# Fitting a nanobody to an eL8-family protein surface

A surface that mixes oily side chains with charged ones poses a double problem: a binder must cover the hydrophobic groups while leaving the charges either paired or in water. The target here, a ribosomal protein eL8/eL30/eS12/Gadd45 domain-containing protein from Bacillota, presents such a surface across its strands, last helix and C-terminal tail. The binder is a nanobody of 120 residues.

Target sequence: MSKRDKVLSLIGLAMKAGKCVSGETMTESETKSGKAKFVIVAGDASENTKKKFGDMCKFYKVPFCFYGDKDTLGHAMGKEFRASLAILDEGFADGIQRELKNREDIA

Starting nanobody: EVQVVESGGGLVQPGGSLRLSCAASGFTFNSDFVTIGWYRQAPGNQHERVAIILANGNIKYPDSVKGRFTISRDNAKNTGYLQMNSLKSEDTAVYYCAALDPLGQPGPYWGQGTQVTVSS

Predicted starting complex, target first:
Amino acid sequence: MSKRDKVLSLIGLAMKAGKCVSGETMTESETKSGKAKFVIVAGDASENTKKKFGDMCKFYKVPFCFYGDKDTLGHAMGKEFRASLAILDEGFADGIQRELKNREDIA
Amino acid sequence: EVQVVESGGGLVQPGGSLRLSCAASGFTFNSDFVTIGWYRQAPGNQHERVAIILANGNIKYPDSVKGRFTISRDNAKNTGYLQMNSLKSEDTAVYYCAALDPLGQPGPYWGQGTQVTVSS
Repeated sequence: MSKRDKVLSLIGLAMKAGKCVSGETMTESETKSGKAKFVIVAGDASENTKKKFGDMCKFYKVPFCFYGDKDTLGHAMGKEFRASLAILDEGFADGIQRELKNREDIA
Repeated sequence: EVQVVESGGGLVQPGGSLRLSCAASGFTFNSDFVTIGWYRQAPGNQHERVAIILANGNIKYPDSVKGRFTISRDNAKNTGYLQMNSLKSEDTAVYYCAALDPLGQPGPYWGQGTQVTVSS
């Protein structure tokens, strides 16, 4: 019963609605174009990948988080491993951010 | 560099009180997304969460400390607090502060711990 991870559920719904792209190239492109409303980077992404997207999102003023791992992010979108993704819709982005405020899993 | 540092631990008699502080540097608590937790570990035991204040403002305590411990935060001072009242010998442990801002921070960030000893 992993239905409790509402962040992953929202990612999956956004993908089904055509409002999510994944993979380094697409995530980067949508962040630079202004279409990305929220970016998610896997917690187990390489340090280079984390720095790349962190710096990029800060520069382009796109909110972003580190969440989950490559396997769980890919699975939520019906794909294999994915280190990064961009949410393209403000409604889904707002929903994800709201669920992050409920997060209890510091350790 | 980002750090959180605990202080306020010490030796206290049963029934006494202590106030622990968690001061952040290089990291600010003024974000709407910061979650702060207090954890403890006695020798031979696993970490136990004793208080958490979520980014949405919700506060939770386990039954073992409910009514005796109070978590709070002062965002202007970049500091979290744990007020511990009616202390018992079972509360003896190293207490750790942890903080997470999921937006743009790689965290979580943990302090080094502060010893609390409750003994006659």

Residues are numbered sequentially along each chain, without an antibody numbering scheme. All structures and binding effects here are computed, not measured. Each design mutates the current lead, the best sequence so far, which is initially the starting nanobody.

## Design 1: G37Y + P106A

For G37Y + P106A, the predicted outcome is a loss of affinity. In the lead, CDR1 Gly37 grazes target Ile106, while CDR3 Pro106 rests on target Phe66. The mutant cannot be placed reliably on the target. Tyrosine may crowd the tail, or alanine may cover the aromatic ring less well, but the pair does not separate these effects.

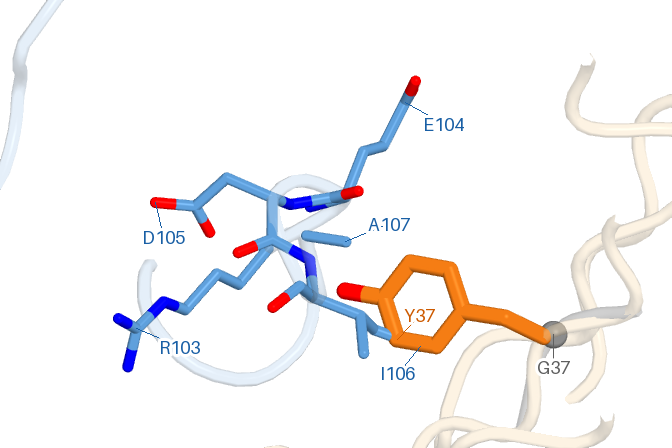
G37Y laid onto the lead's pose near target Glu104, Ile106 and Ala107, with the old side chain gray, the new one orange and target residues blue. The close-ups each come from a single predicted structure, whose polar contacts are dashed; a bond that most other predictions lack is treated as absent in the text.

## Design 2: L54D

Relative to the current lead, L54D is predicted to weaken the association. CDR2 Leu54 lies against target Asn102 and Glu104. The mutant's pose is uncertain, but aspartate plausibly gives up nonpolar packing and brings a negative charge beside the glutamate.

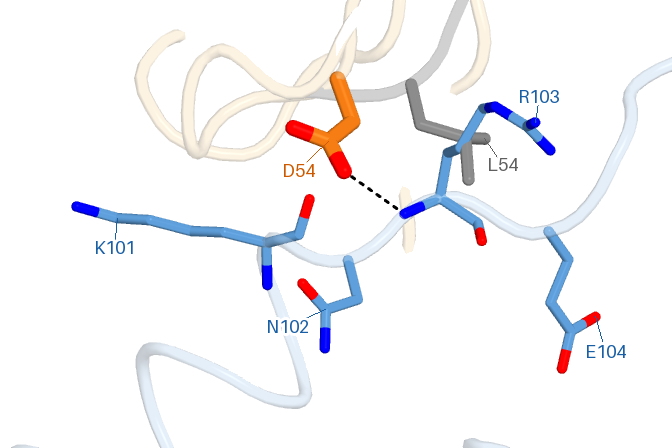
L54D beside target Lys101, Asn102, Arg103 and Glu104.

## Design 3: L100M

The takeaway for L100M is that modelled binding deteriorates. The binder's Leu100, in CDR3, contacts target Arg103 and Ile106. No dependable pose shows what methionine does there. Since both residues are hydrophobic, leucine's branched shape may be what suits the tail.

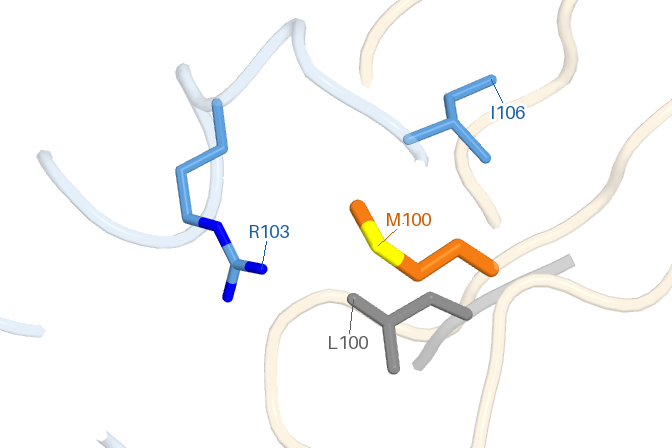
L100M with target Arg103 and Ile106.

## Design 4: T35P

Think of T35P as a predicted downgrade to binding. CDR1 Thr35 sits against target Ile106, and the mutant's contacts are unresolved. Proline removes both a hydroxyl and a backbone amide hydrogen, which could disturb the local structure supporting this contact.

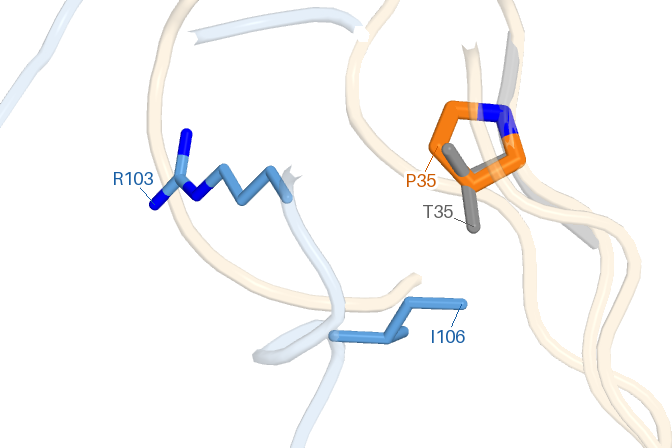
T35P superimposed on the lead's pose, with target Arg103 and Ile106.

## Design 5: T35V

For T35V, the computed result is lower affinity. Valine is nearly threonine's shape and might seem equally suited to target Ile106, yet no convincing complex emerges. Both replacements of binder Thr35 lack its hydroxyl, suggesting a role for that group, although no hydrogen bond to the target accounts for it.

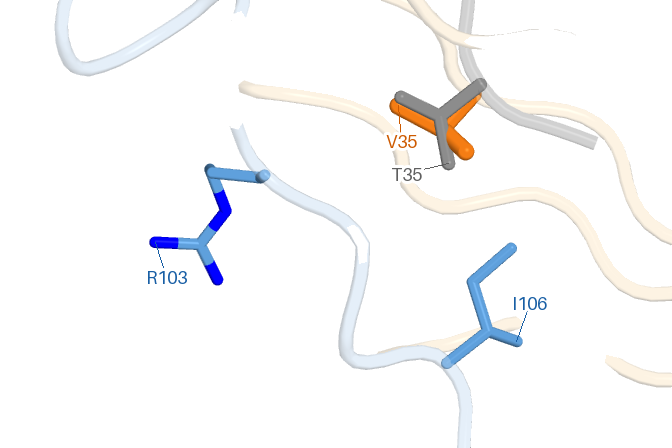
T35V near target Arg103 and Ile106.

## Design 6: A55W

Compared with the current lead, A55W weakens the modelled association. CDR2 Ala55 nestles against target Lys101 near the end of the helix. The indole's placement is unclear, but it may be too large for a spot occupied by a methyl group.

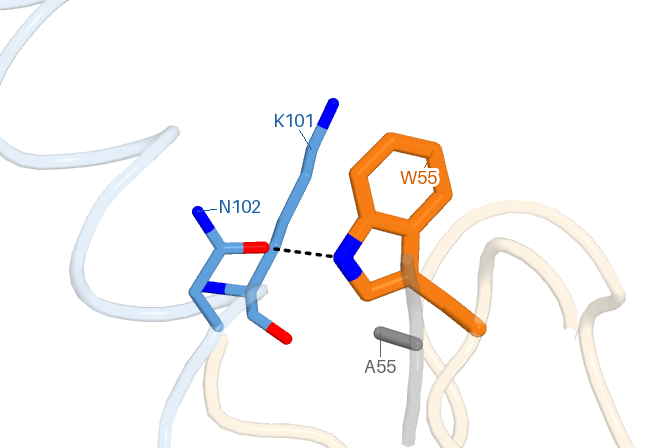
A55W beside target Lys101 and Asn102.

## Design 7: P108L

With P108L, binding is expected to deteriorate. CDR3 Pro108 is another of the residues surrounding target Ile106. The mutant has no trustworthy pose. Leucine preserves nonpolar character, so the loss may reflect proline's compactness or its restraint of the loop.

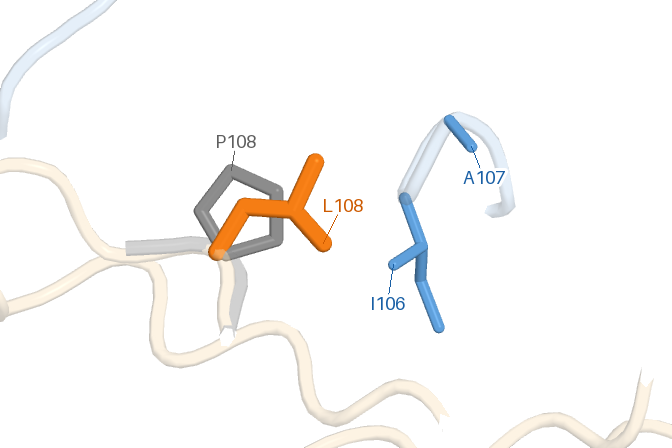
P108L overlaid on the lead's pose, with target Ile106 and Ala107.

## Design 8: G104E

G104E amounts to a downgrade in predicted binding. CDR3 Gly104 makes a main-chain hydrogen bond with the backbone of target Phe64, on a strand. Whether that bond survives is unknown because the mutant docks ambiguously. Glutamate's charge may be unwelcome, or this version of the loop may need glycine's flexibility.

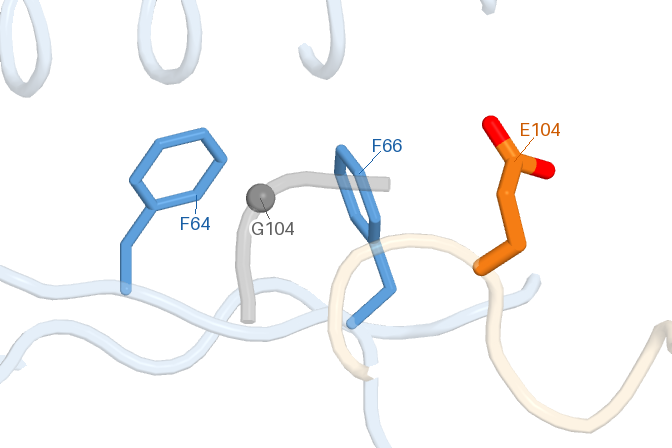
G104E laid onto the lead's pose beside target Phe64 and Phe66.

## Design 9: L100K + G104T

The prediction for L100K + G104T is a loss of affinity. The mutations alter both binder Leu100, which meets target Arg103 and Ile106, and binder Gly104, the backbone partner of target Phe64. Lysine could repel the arginine and threonine could strain the loop, but with two changes and no settled pose, neither can be singled out.

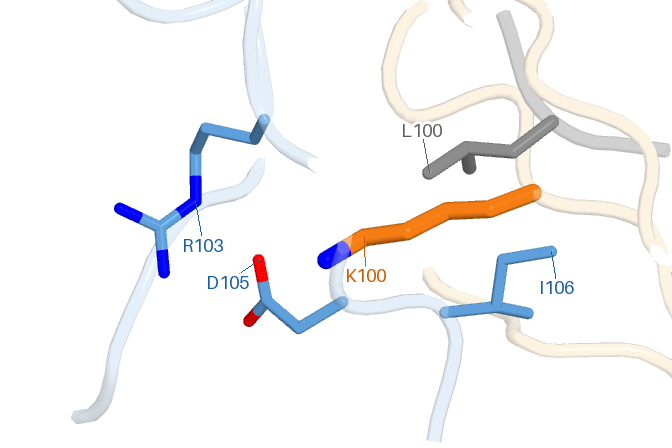
L100K with target Arg103, Asp105 and Ile106.

## Design 10: L54R

Relative to the current lead, L54R is expected to loosen the association. Arginine could in principle pair with target Glu104, but no reliable pose supports this. Both charges now fare worse at binder position 54, which suggests that leucine's neutral packing against target Asn102 and Glu104 is the useful feature.

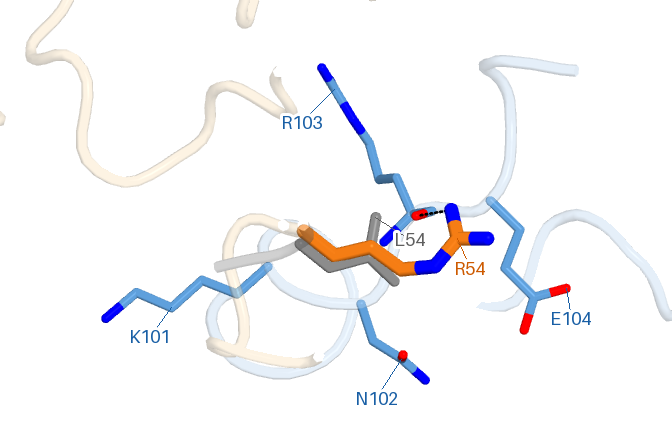
L54R beside target Lys101, Asn102, Arg103 and Glu104.

## Design 11: G37I

The takeaway for G37I is poorer predicted binding. Binder Gly37 only brushes target Ile106, so a larger hydrophobic residue might seem able to extend the contact. The mutant's placement is instead indeterminate. Bulk may not fit here, a reading also consistent with the earlier tyrosine.

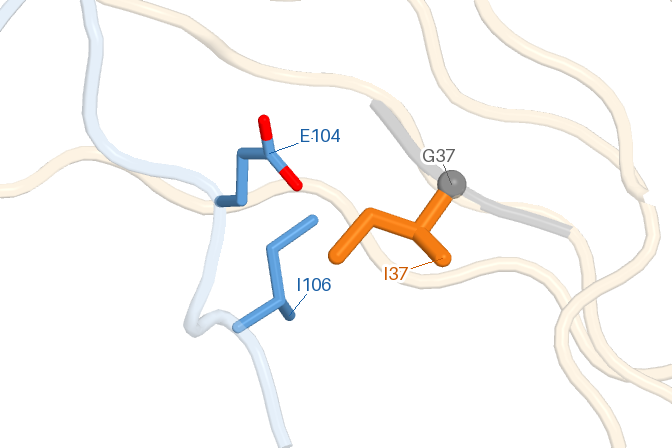
G37I superimposed on the lead's pose near target Glu104 and Ile106.

## Design 12: K60P

Think of K60P as a downgrade to computed binding. CDR2 Lys60 lies along target Glu104 and forms a salt bridge with it. Although the new geometry is uncertain, proline cannot supply that charge and may also distort the backbone. The starting nanobody remains the current lead.

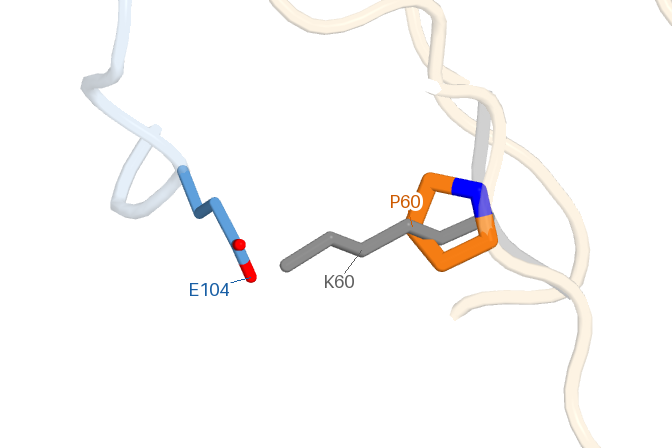
K60P overlaid on the lead's pose, with target Glu104.

## Design 13: V34L + L103F

For V34L + L103F, the predicted outcome is a gain of affinity, and this design becomes the current lead. CDR3 Leu103 contacts target Phe38. Phenylalanine keeps that contact and reaches target Cys65, Gln97, Leu100 and Lys101, while its main chain hydrogen-bonds to that of target Phe66. The broad ring appears to bridge strands and helix.

Elsewhere, binder Phe29 meets target Phe64, and binder Tyr39 and Ala98 meet target Ile106. Binder Phe33 loses target Gln97, binder Ile52 loses target Ile106, and binder Gly104 gives up its backbone bond to target Phe64. CDR1 position 34 has no persistent target contact as either valine or leucine. L103F is thus the more visible explanation, but an indirect contribution from V34L cannot be excluded.

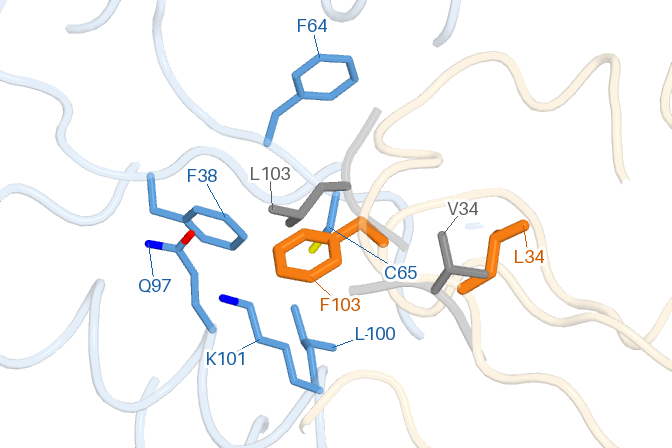
V34L + L103F with target Phe38, Phe64, Cys65, Gln97, Leu100 and Lys101.

## Design 14: I52Y + L100Y

Against the current lead, I52Y + L100Y is predicted to weaken the association greatly. CDR2 Ile52 contacts target Glu104, and binder Leu100 contacts target Arg103 and Ile106. The mutant yields no credible arrangement. Two bulky phenol rings may overcrowd the tail, though their separate effects are unknown, and neither is kept.

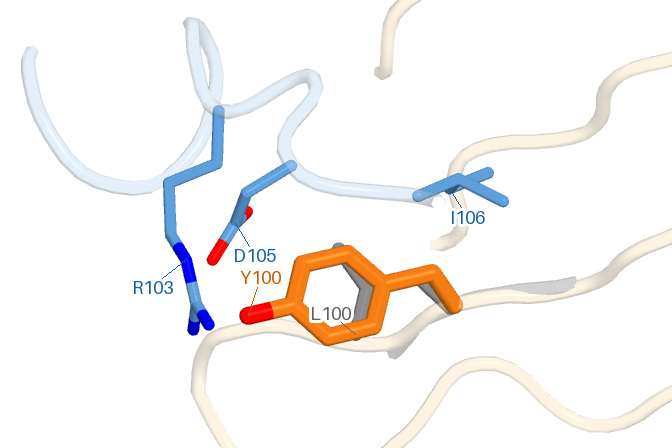
L100Y laid onto the lead's pose near target Arg103, Asp105 and Ile106.

## Design 15: F103M

The takeaway for F103M is that modelled binding improves, so it joins V34L in the current lead. Binder Met103 rests on target Phe64, replacing phenylalanine's wider contacts and backbone bond. Binder Phe33 now reaches target Gln97 and Leu100, and binder Ile52 regains target Ile106. Lost are the contacts of binder Phe29 with target Phe64 and binder Trp110 with target Ile106, along with a hydrogen bond from the binder's Pro102 backbone to target Arg103.

A flexible hydrophobic side chain may let neighboring loops settle more favorably, but these exchanges alone do not explain the gain.

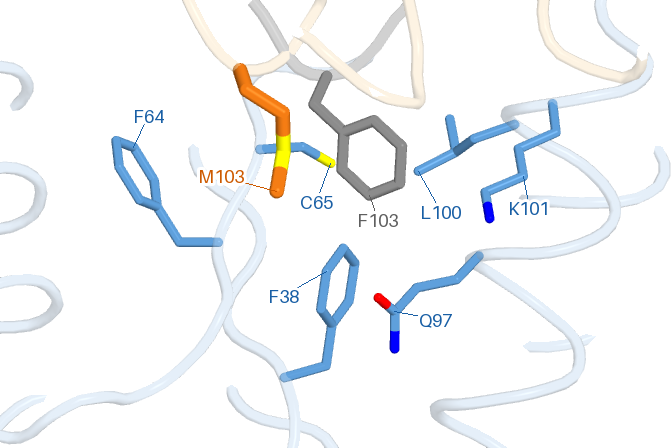
F103M with target Phe38, Phe64, Cys65, Gln97, Leu100 and Lys101.

## Design 16: G104K

Think of G104K as a predicted upgrade to binding, and one that is carried forward. Binder position 104 only skims target Phe66 as either glycine or lysine, so direct contact offers no explanation. Glutamate and threonine were tried when the glycine still bonded to target Phe64, whereas this lead lacks that bond. The different outcome could reflect the changed loop, the positive charge, or both.

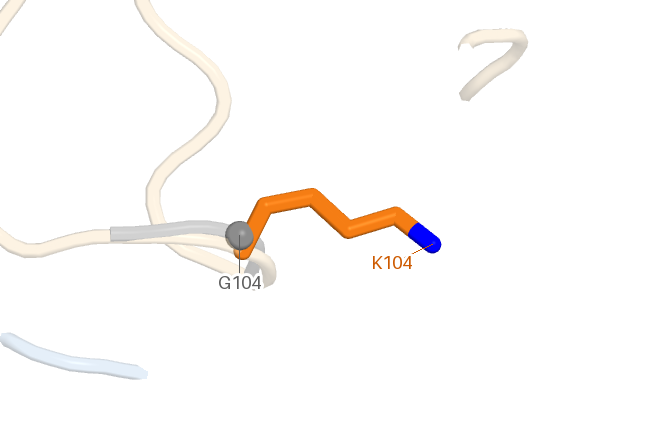
G104K, with no target residue close enough to be drawn.

## The resulting nanobody

Design 16 is the best overall, differing from the start by V34L + L103M + G104K. Its predicted binding is far better than the starting nanobody's, and its interface is modelled with moderate confidence.

Final sequence: EVQVVESGGGLVQPGGSLRLSCAASGFTFNSDFLTIGWYRQAPGNQHERVAIILANGNIKYPDSVKGRFTISRDNAKNTGYLQMNSLKSEDTAVYYCAALDPMKQPGPYWGQGTQVTVSS

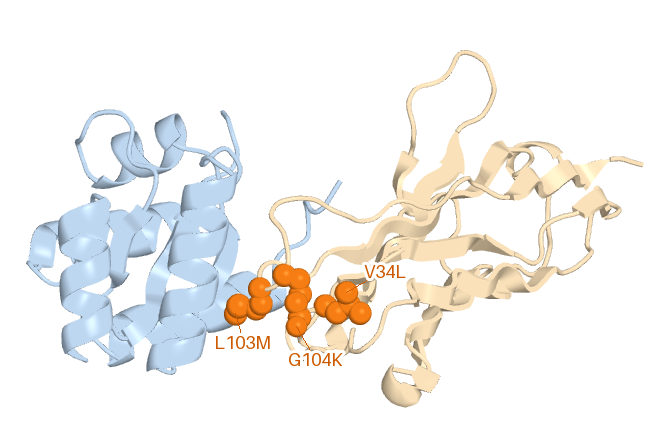
The whole final complex, with the target pale blue, the binder pale orange and side chains that differ from the start as orange spheres.

## What this target asks of a binder

At the tail, the predictions favor closely fitted side chains: binder Thr35, Ile52 and Leu100 surround target Ile106, while framework Tyr39 and Trp110 cover target Ala107. Target Glu104 takes positive partners in binder Arg49 and Lys60, with neutral packing from binder Leu54. Along the helix, the binder's aromatic Phe33 covers target Gln97, Leu100 and Lys101. Binder Ala55 and Asn56 bond to the backbone of that lysine, and the asparagine also bonds to target Asn102.

At the strands, the predictions favor a flexible hydrophobic residue at binder position 103. In the final model, this methionine contacts target Phe38 and Cys65, binder Pro102 pairs its backbone with target Phe66, and binder Pro106 lies against target Gly43 and Phe66. Lysine is favored at binder position 104 in this setting, while the separate value of binder Leu34 is untested.

The predictions disfavor charge at binder position 54, bulk at 37 and 55, and the tested replacements of binder Thr35, Lys60, Leu100 and Pro108. They favor preserving the fit around the target's tail and tuning the stretch of CDR3 that faces its strands.